What does the starting design look like, and how does it sit on its target? The target is the HTH LytTR-type domain-containing protein from *Arcticibacterium luteifluviistationis*; LytTR domains are typically DNA-binding modules of bacterial regulators. The binder is a minibinder of 66 residues.

Target sequence: MKILNQPKFLNQTEPSMISHLQASSNYTVLTMKNGKKLISAYHLKTFEILFSDEDFIRINRANLVNSSFIKRTVLSDHGIYIQLKNKEEILIPRRRKAMLQEKYPNLFTTSQTTL

Starting design: QEFANLSEEERRILERAFREFKRAFRSGKLTDEMVSRFIDVLKKFGFNVIELDESSGSVRLIAVAQ

Predicted complex (target, then binder):
């Protein structure tokens, strides 16, 4: 297997310090647990591959989340979402719920209903 | 110095784009389109990462090998 080059800034940034990553047009925003943000020209998929051995969960097309930063899963009038420890909310698409529930059953064992 | 290997015209382009980006960030007016355009500029000059600190308003450009 060929060793792929990885972004050098990751040599100085541990994955455990990242709360979540969000895709945008031609860049990815990494939100650090301390609140700082990195804007990277790499696509979200690049980070999904780089972090495949880490506890990150691809919630939807735009969001890759460190499982350690998830506070709970919430059922609401508008669907099911992940609430992060910084109180940000990320929608779980209906088409991904079954797969996420099967692959990460603990994600759904702490859910709460908020109305 | 990150700008040392650029032609004078290239340096002016990068500096102008960087100033515009910083002003938008510090004023709270930074849009997805502004970030996308600045990323396209940065890639031409070998920068791939922008570090933002909302508390201080600081912006740093980071060159990363591909």
């Amino acid at each position: 297997m060929k060793i792929l080059n990885q972004p050098k800034f990751l040599n100085q940034t541990e994955p455990s310090m990242i709360s979540h990553l969000q895709a945008s047009s031609n860049y990815t925003v990494l939100t650090m647990k301390n609140g700082k943000k990195l804007i990277s020209a790499y696509h979200l998929k690049t980070f999904e591959i780089l972090f495949s051995d880490e506890d990150f969960i691809r919630i939807n097309r735009a969001n890759l989340v460190n499982s350690s930063f998830i506070k709970r899963t919430v059922l609401s009038d508008h669907g099911i979402y992940i609430q992060l420890k910084n109180k940000e909310e990320i929608l779980i698409p209906r088409r991904r719920k079954a797969m996420l529930q099967e692959k990460y059953p603990n994600l759904f064992t702490t859910s709460q209903t908020t109305l | 110095q990150e700008f040392a290997n650029l032609s004078e015209e290239e340096r002016r382009i990068l500096e102008r784009a960087f100033r515009e980006f910083k002003r938008a960030f510090r004023s709270g007016k930074l849009t997805d389109e502004m970030v996308s355009r600045f990323i396209d500029v940065l890639k031409k000059f070998g920068f791939n990462v922008i570090e933002l600190d909302e508390s201080s308003g600081s912006v740093r450009l980071i060159a990363v090998a591909q």

In the modelled complex, two parts of the binder do most of the work. Its second helix lies over the target's Y27, I39 and A41, with D32, S36 and D40 hydrogen-bonding around S24 to Y27. Its first strand, N48 to L52, pairs backbone to backbone with the target strand at K37, I39 and A41. Near the binder's tail, V64 and A65 rest on the target's P7, K8 and F9.

How far can all this be trusted? Structures and outcomes alike are computed, not measured: plausible predictions that no experiment has checked.

## L52->Y and A65->W

True or false: compared with the working design, here the starting one, L52->Y plus A65->W changes binding to the target very little?

False; binding is predicted to deteriorate greatly, so the working design stays. L52, on the first strand, packs against the target's I39 while its backbone pairs with K37. A65, in the tail, rests on K8. The model finds no reliable placement for the variant, so its new contacts can't be read. One possible reason is size: tyrosine is much bulkier than the leucine it replaces.

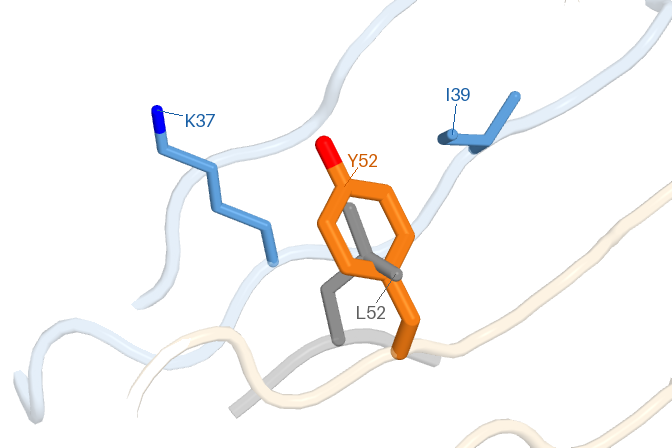
L52->Y near the target's K37 and I39, with the old side chain in gray, the new one in orange and the target's residues in blue. Each close-up shows one of several predicted models, with close polar atoms joined by dashes; the text goes by what most predictions agree on, which may be fewer bonds.

## V35->Y and D40->S

Does the variant with V35->Y and D40->S weaken or strengthen the association of the binder with the target?

It weakens it, by a large predicted margin, and the working design is kept. Both positions are on the second helix: V35 packs between the target's Y27 and I39, and D40 hydrogen-bonds to N26. Again the variant's pose is too uncertain to show what replaces these contacts. Tyrosine may simply be too large for the space valine fills, though the two edits can't be separated.

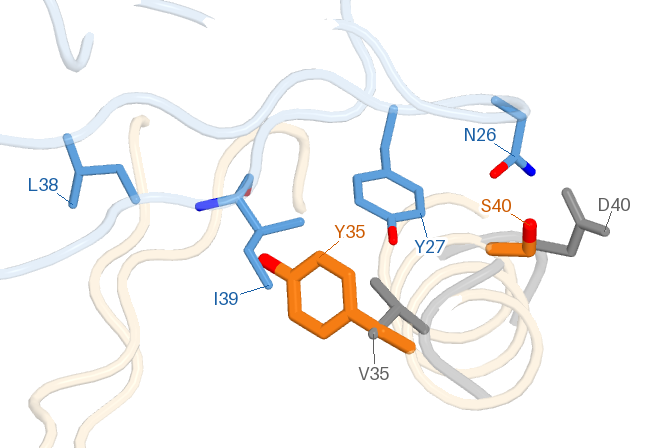
V35->Y and D40->S, laid onto the earlier design's pose, with the target's N26, Y27, L38 and I39.

## D32->L, I39->L, L52->A and Q66->W

Do D32->L, I39->L, L52->A and Q66->W together make this binder stickier to the target?

No, far less sticky, according to the prediction; nothing is carried forward. In the working design D32 hydrogen-bonds to the target's S24, S25 and Y27, the binder's I39 packs on Y27, I39 and A41, and L52 packs on I39. Q66, at the very end, only grazes N5 and Y42. No dependable pose emerges for the variant. Alanine at 52 offers less greasy surface than leucine, which may be part of the loss, but four edits share it.

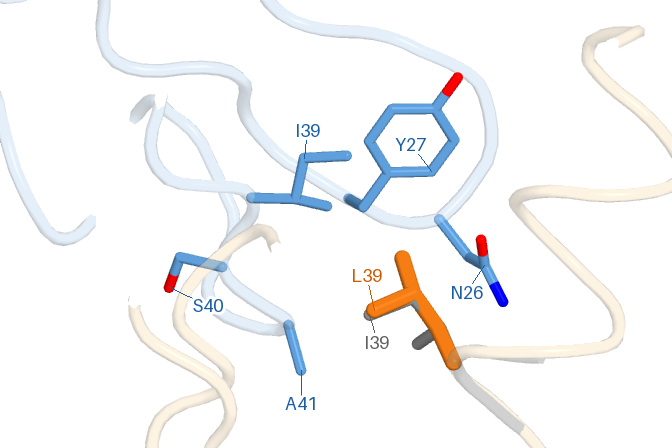
The binder's I39->L, laid onto the earlier design's pose, with the target's N26, Y27, I39, S40 and A41.

## D32->E, I39->K and V49->A

True or false: swapping in D32->E, I39->K and V49->A leaves binding about where the working design has it?

False; binding is predicted to deteriorate greatly, and the working design stands. D32->E keeps the negative charge on a longer side chain. V49->A trims a strand residue that packs on the target's F9 and S40. I39->K puts a charge where the binder's isoleucine packed on Y27, I39 and A41, and a charged group is a poor match for such a greasy spot. That is the likeliest culprit, but the variant's position is unclear and no edit is isolated.

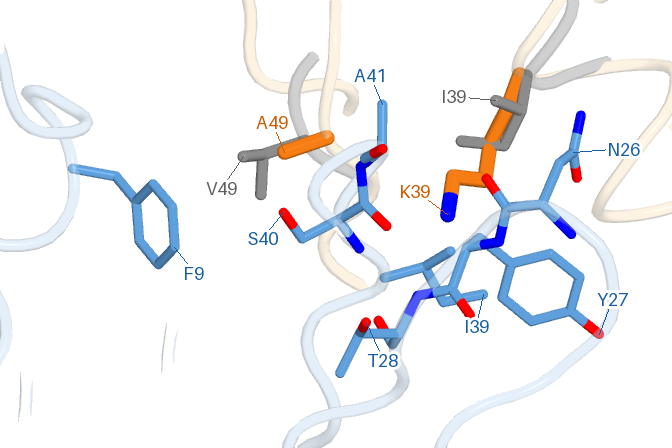
The binder's I39->K and V49->A, laid onto the earlier design's pose, with the target's F9, N26, Y27, T28, I39, S40 and A41.

## D32->N, N48->K, V49->T and E54->K

Does the variant carrying D32->N, N48->K, V49->T and E54->K weaken or strengthen the association with the target?

It weakens it, and the predicted drop is large; the working design is unchanged. N48 pairs through its backbone with the target's A41, V49 packs on F9 and S40, and E54 sits loosely near K37. The new contacts are unresolved. Charge offers a tentative reason: the edits remove a negative charge at 32 and turn 54 from negative to positive near a target lysine.

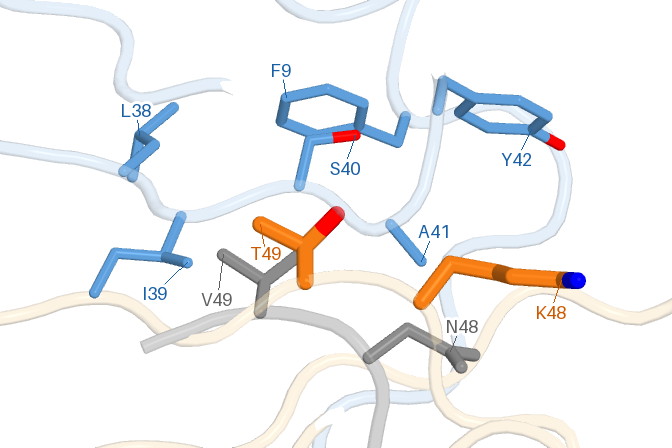
V49->T and N48->K with the target's F9, L38, I39, S40, A41 and Y42.

## I39->R and Q66->Y

Do I39->R and Q66->Y make this binder stickier to the target?

No, much less sticky by prediction, so the working design remains. Q66 makes only slight contact at the start, whereas the binder's I39 packs on the target's Y27, I39 and A41. The model can't place the variant with confidence. Arginine, like lysine, is long and charged, which probably suits this greasy patch badly, though Q66->Y comes along too.

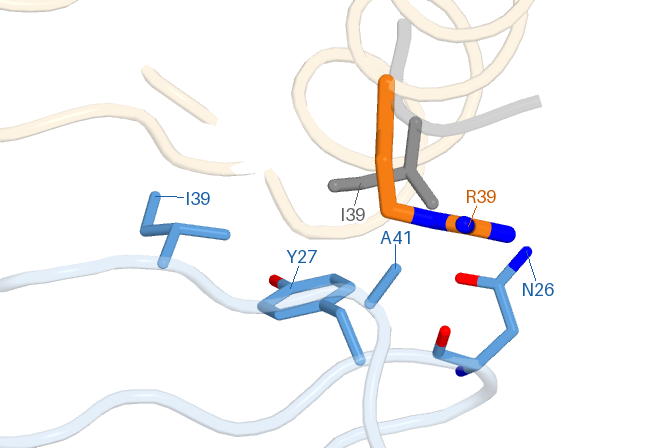
The binder's I39->R with the target's N26, Y27, I39 and A41.

## N48->E, I50->V, S55->R and A63->N

True or false: compared with the working design, N48->E, I50->V, S55->R and A63->N change binding very little?

False; binding is predicted to improve, and all four edits are carried forward. E48 keeps the backbone pairing with the target's A41 and now also packs on Y42. V50 holds the same pairing and packing with I39 as isoleucine did. R55 and N63 reach no steady partner, as before, and V64 lets go of P7. The longer side chain at 48 may help by covering more of Y42, but nothing here isolates it.

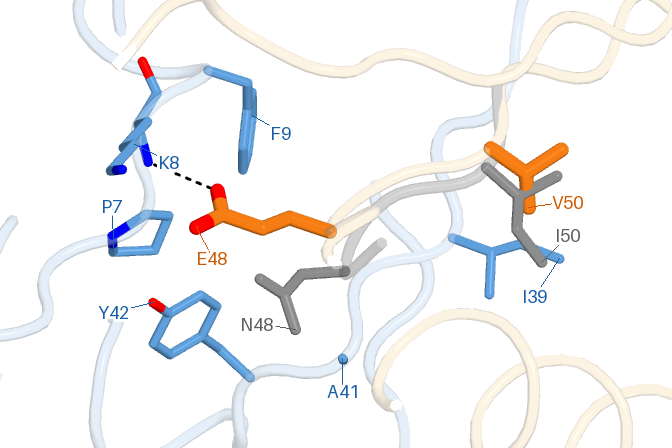
N48->E and I50->V with the target's P7, K8, F9, I39, A41 and Y42.

## F21->I, E48->A, V50->F and E51->D

Does the variant with F21->I, E48->A, V50->F and E51->D weaken or strengthen the association with the target?

It weakens it, with a large predicted loss, and the working design is retained. A48 still pairs with the target's A41 but no longer packs on Y42, since alanine is too short. F50 keeps its contacts with I39, and D51 even gains a salt bridge with K36. F21, on the first helix, gives up a faint touch on I39. The surviving contacts don't account for so large a fall; the much bulkier phenylalanine may be straining its surroundings.

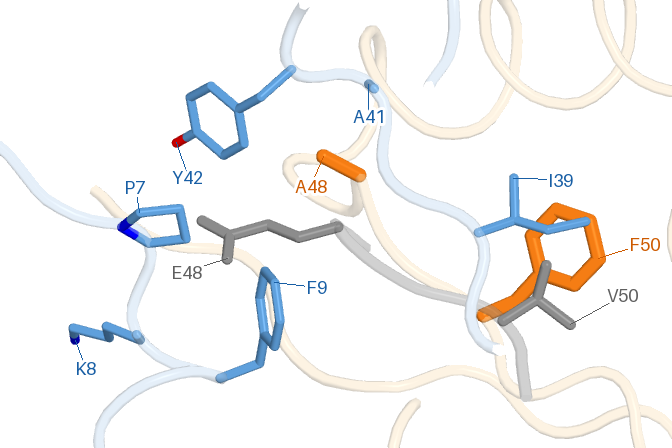
E48->A and V50->F with the target's P7, K8, F9, I39, A41 and Y42.

## V50->I, V64->G and A65->P

Do V50->I, V64->G and A65->P make the binder stickier to the target?

Yes, stickier, the model predicts, and all three edits join the working design. I50 pairs with and packs on the target's I39 just as V50 did. In the tail, G64 loses its packing on K8 and F9, while the backbone of P65 picks up a hydrogen bond to K8. One contact is traded for another, so the contacts alone don't explain the gain.

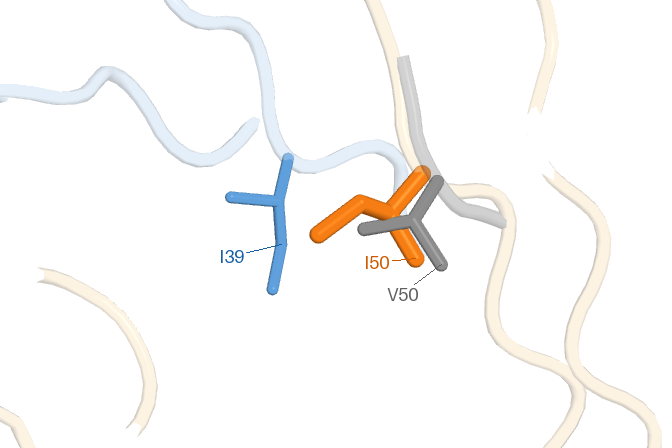
V50->I with the target's I39.

## E48->S, I50->V and I62->F

True or false: E48->S, I50->V and I62->F barely alter binding relative to the working design?

False; binding is predicted to deteriorate greatly, and the edits are dropped. In the working design, E48's side chain hydrogen-bonds to the backbone of the target's K8 and to Y42, and packs on Y42. S48 keeps only the backbone pairing with A41, probably because serine is too short to reach the rest. V50 still pairs with I39 but packs on it less, and F62 loses a faint touch on F9.

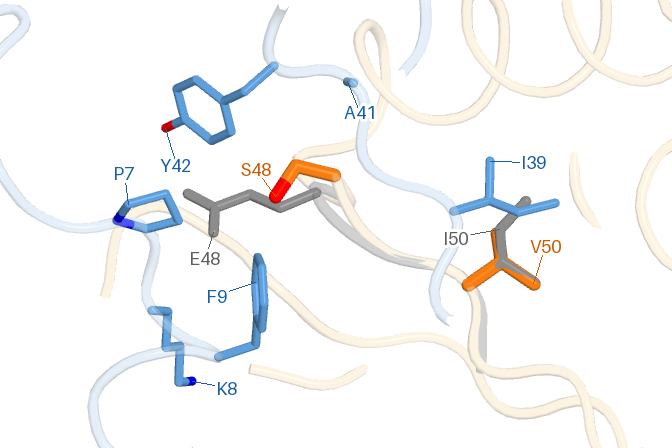
E48->S and I50->V with the target's P7, K8, F9, I39, A41 and Y42.

## V35->L, S36->M and V49->R

Does the variant with V35->L, S36->M and V49->R weaken or strengthen the association with the target?

It weakens it, and heavily, by prediction; the working design holds. V35 packs on the target's Y27 and I39, S36 hydrogen-bonds to N26 through both backbone and side chain, and V49 packs on F9, L38 and S40. The variant has no trustworthy pose. Methionine at 36 can't supply the side-chain hydrogen bond that serine does, one likely cost among three edits.

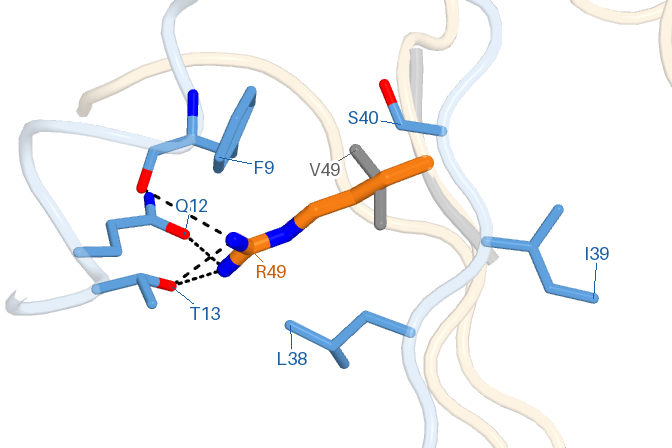
V49->R with the target's F9, Q12, T13, L38, I39 and S40.

## D32->M and V35->I

Do D32->M and V35->I make this binder stickier to the target?

No, about equally sticky as predicted, so the working design doesn't change. M32 loses the hydrogen bonds D32 made to the target's S24 and Y27, keeping only a light touch. I35 packs on Y27 and I39 just as valine did. The lost hydrogen bonds may be worth little here, or the slightly larger isoleucine may compensate.

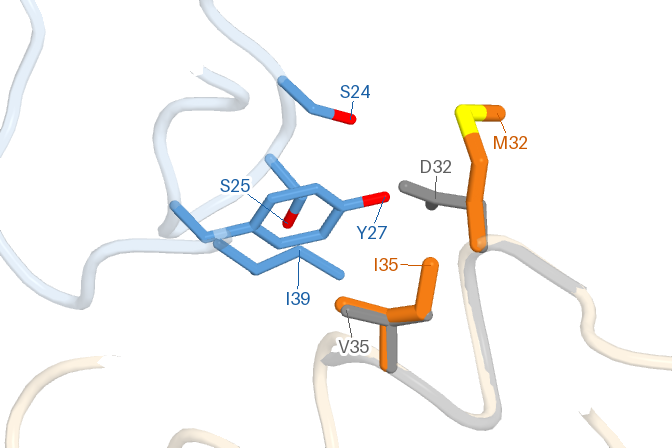
D32->M and V35->I with the target's S24, S25, Y27 and I39.

## V49->G and I50->V

True or false: compared with the working design, V49->G plus I50->V changes binding very little?

False; binding is predicted to improve, and both edits are carried forward. G49 gives up valine's packing on the target's F9, L38 and S40. Meanwhile E48 now packs on K8 and I62 on L38, and V50 keeps its pairing and packing with I39. Removing the side chain at 49 may give these neighbors room to settle closer.

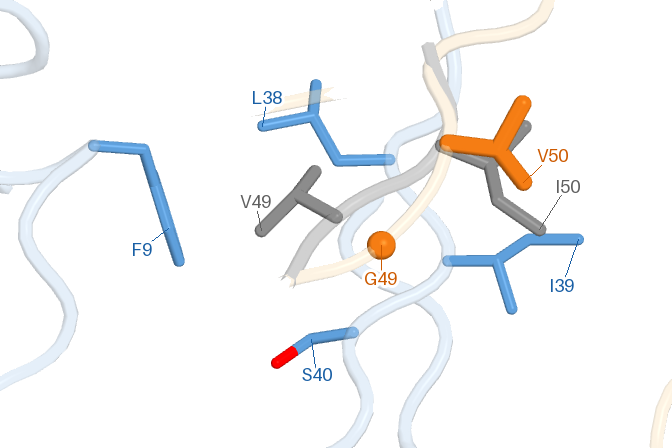
I50->V and V49->G with the target's F9, L38, I39 and S40.

## D40->Y, E51->T, I62->F and N63->W

Does the variant with D40->Y, E51->T, I62->F and N63->W weaken or strengthen the association with the target?

It weakens it, with a large predicted drop, and the working design stays. Y40 loses the hydrogen bond to the target's N26, and T51 only brushes K37 and L38. F62 still packs on F9 and L38. N63 had packed on K8 and F9, with its side chain hydrogen-bonding to F9's backbone; W63 makes no lasting contact. Loss of polar partners at 40 and 63 is a plausible cause.

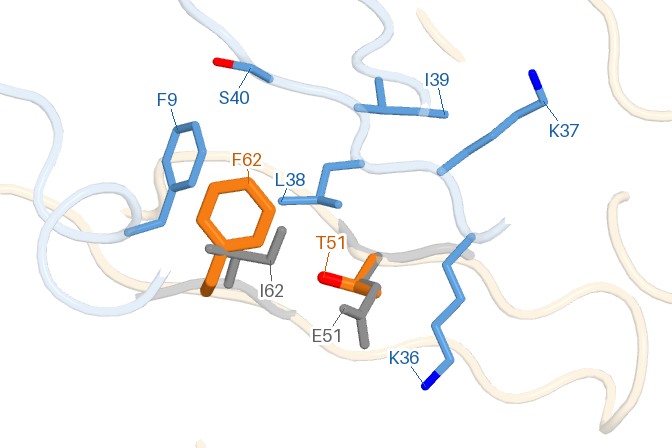
I62->F and E51->T with the target's F9, K36, K37, L38, I39 and S40.

## D32->Y, E51->D, R55->L and I62->Y

Do D32->Y, E51->D, R55->L and I62->Y make the binder stickier to the target?

No, far less sticky in the prediction, and the working design is kept. Y32 loses the hydrogen bonds to the target's S24, S25 and Y27. D51 still packs on L38, and Y62 on F9 and L38. Nearby, D53 lets go of K36 and N63 loses its hydrogen bond to F9's backbone. Tyrosine at 62 is bulkier and more polar than isoleucine, which may disturb this region.

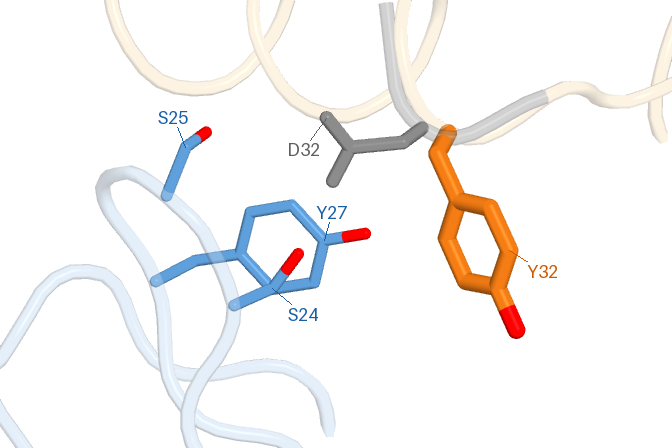
D32->Y with the target's S24, S25 and Y27.

## S36->M, D40->M, E48->I and N63->W

True or false: S36->M, D40->M, E48->I and N63->W make little difference to binding?

False; binding is predicted to deteriorate greatly, leaving the working design in place. M36 packs on the target's S25 and Y27 but loses both hydrogen bonds to N26, and M40 loses its own. I48 packs on P7, F9 and Y42, yet can't make E48's side-chain hydrogen bonds to the backbone of K8 and F9. W63 barely meets K8. Greasy side chains probably can't repay so many lost polar contacts.

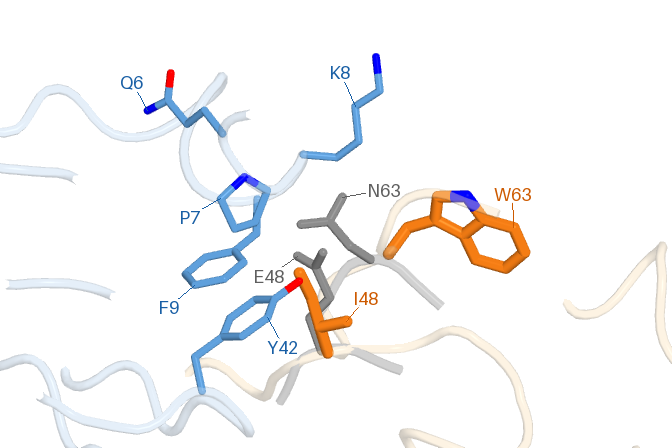
E48->I and N63->W with the target's Q6, P7, K8, F9 and Y42.

## V35->I, S58->R and I62->L

Does the variant with V35->I, S58->R and I62->L weaken or strengthen the association with the target?

It does neither, by prediction, so the working design stays. I35 packs on the target's Y27 and I39 as valine did, L62 packs on F9 and L38 as isoleucine did, and R58 points at nothing steady. These are close swaps in size and greasiness, which likely explains the small effect.

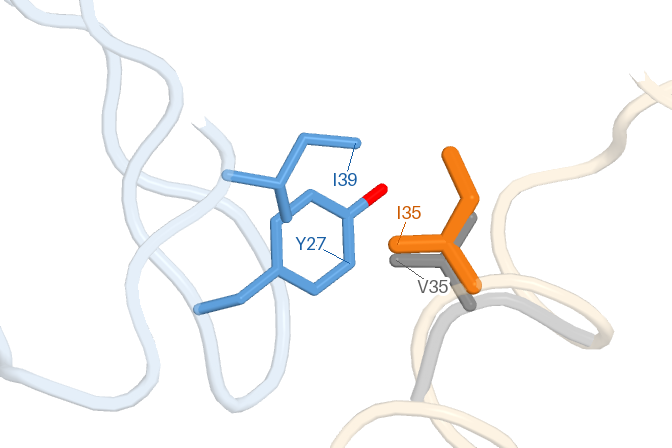
V35->I with the target's Y27 and I39.

## The overall best

Which design comes out ahead? It is the one that took on V49->G and I50->V, predicted to bind far better than the start. Across all rounds it differs by N48->E, V49->G, I50->V, S55->R, A63->N, V64->G and A65->P.

Final design: QEFANLSEEERRILERAFREFKRAFRSGKLTDEMVSRFIDVLKKFGFEGVELDERSGSVRLINGPQ

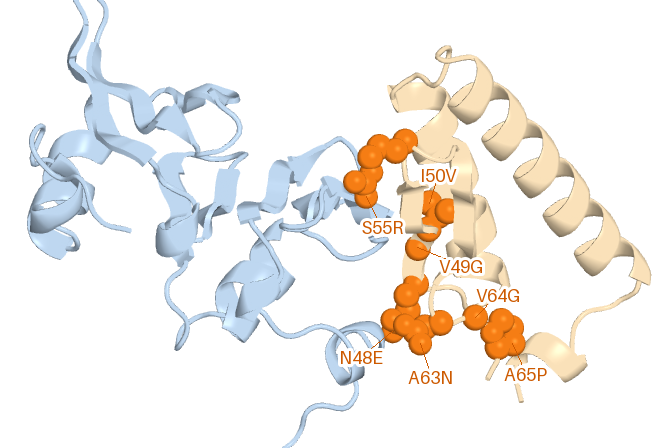
The whole final complex, with the target in pale blue, the binder in pale orange and the side chains that differ from the start as orange spheres.

## What this target wants from a binder

Which positions carry the interface, and what do they need? The predictions favor a greasy, medium-sized core: V35 and I39 on the helix, V50 and L52 on the strand, and I62 beside them, facing the target's Y27, I39, L38 and F9. Valine and isoleucine look interchangeable at 35, and leucine seems tolerated at 62.

Where do polar groups belong? S36 and D40 meet the target's N26, E48 reaches the backbone of K8 and F9, and N63 also holds F9's backbone. Replacing these with greasy residues always came with a large predicted loss, though always alongside other edits. D32 looks more forgiving, since methionine there, paired with V35->I, cost nothing visible.

What is best avoided? Charge at 39, bulky aromatics at 35, 52 and 62, and short side chains at 48 all appeared in much weaker variants, though never alone. At 49, glycine fits the best design, while alanine, threonine and arginine appeared only in losing combinations.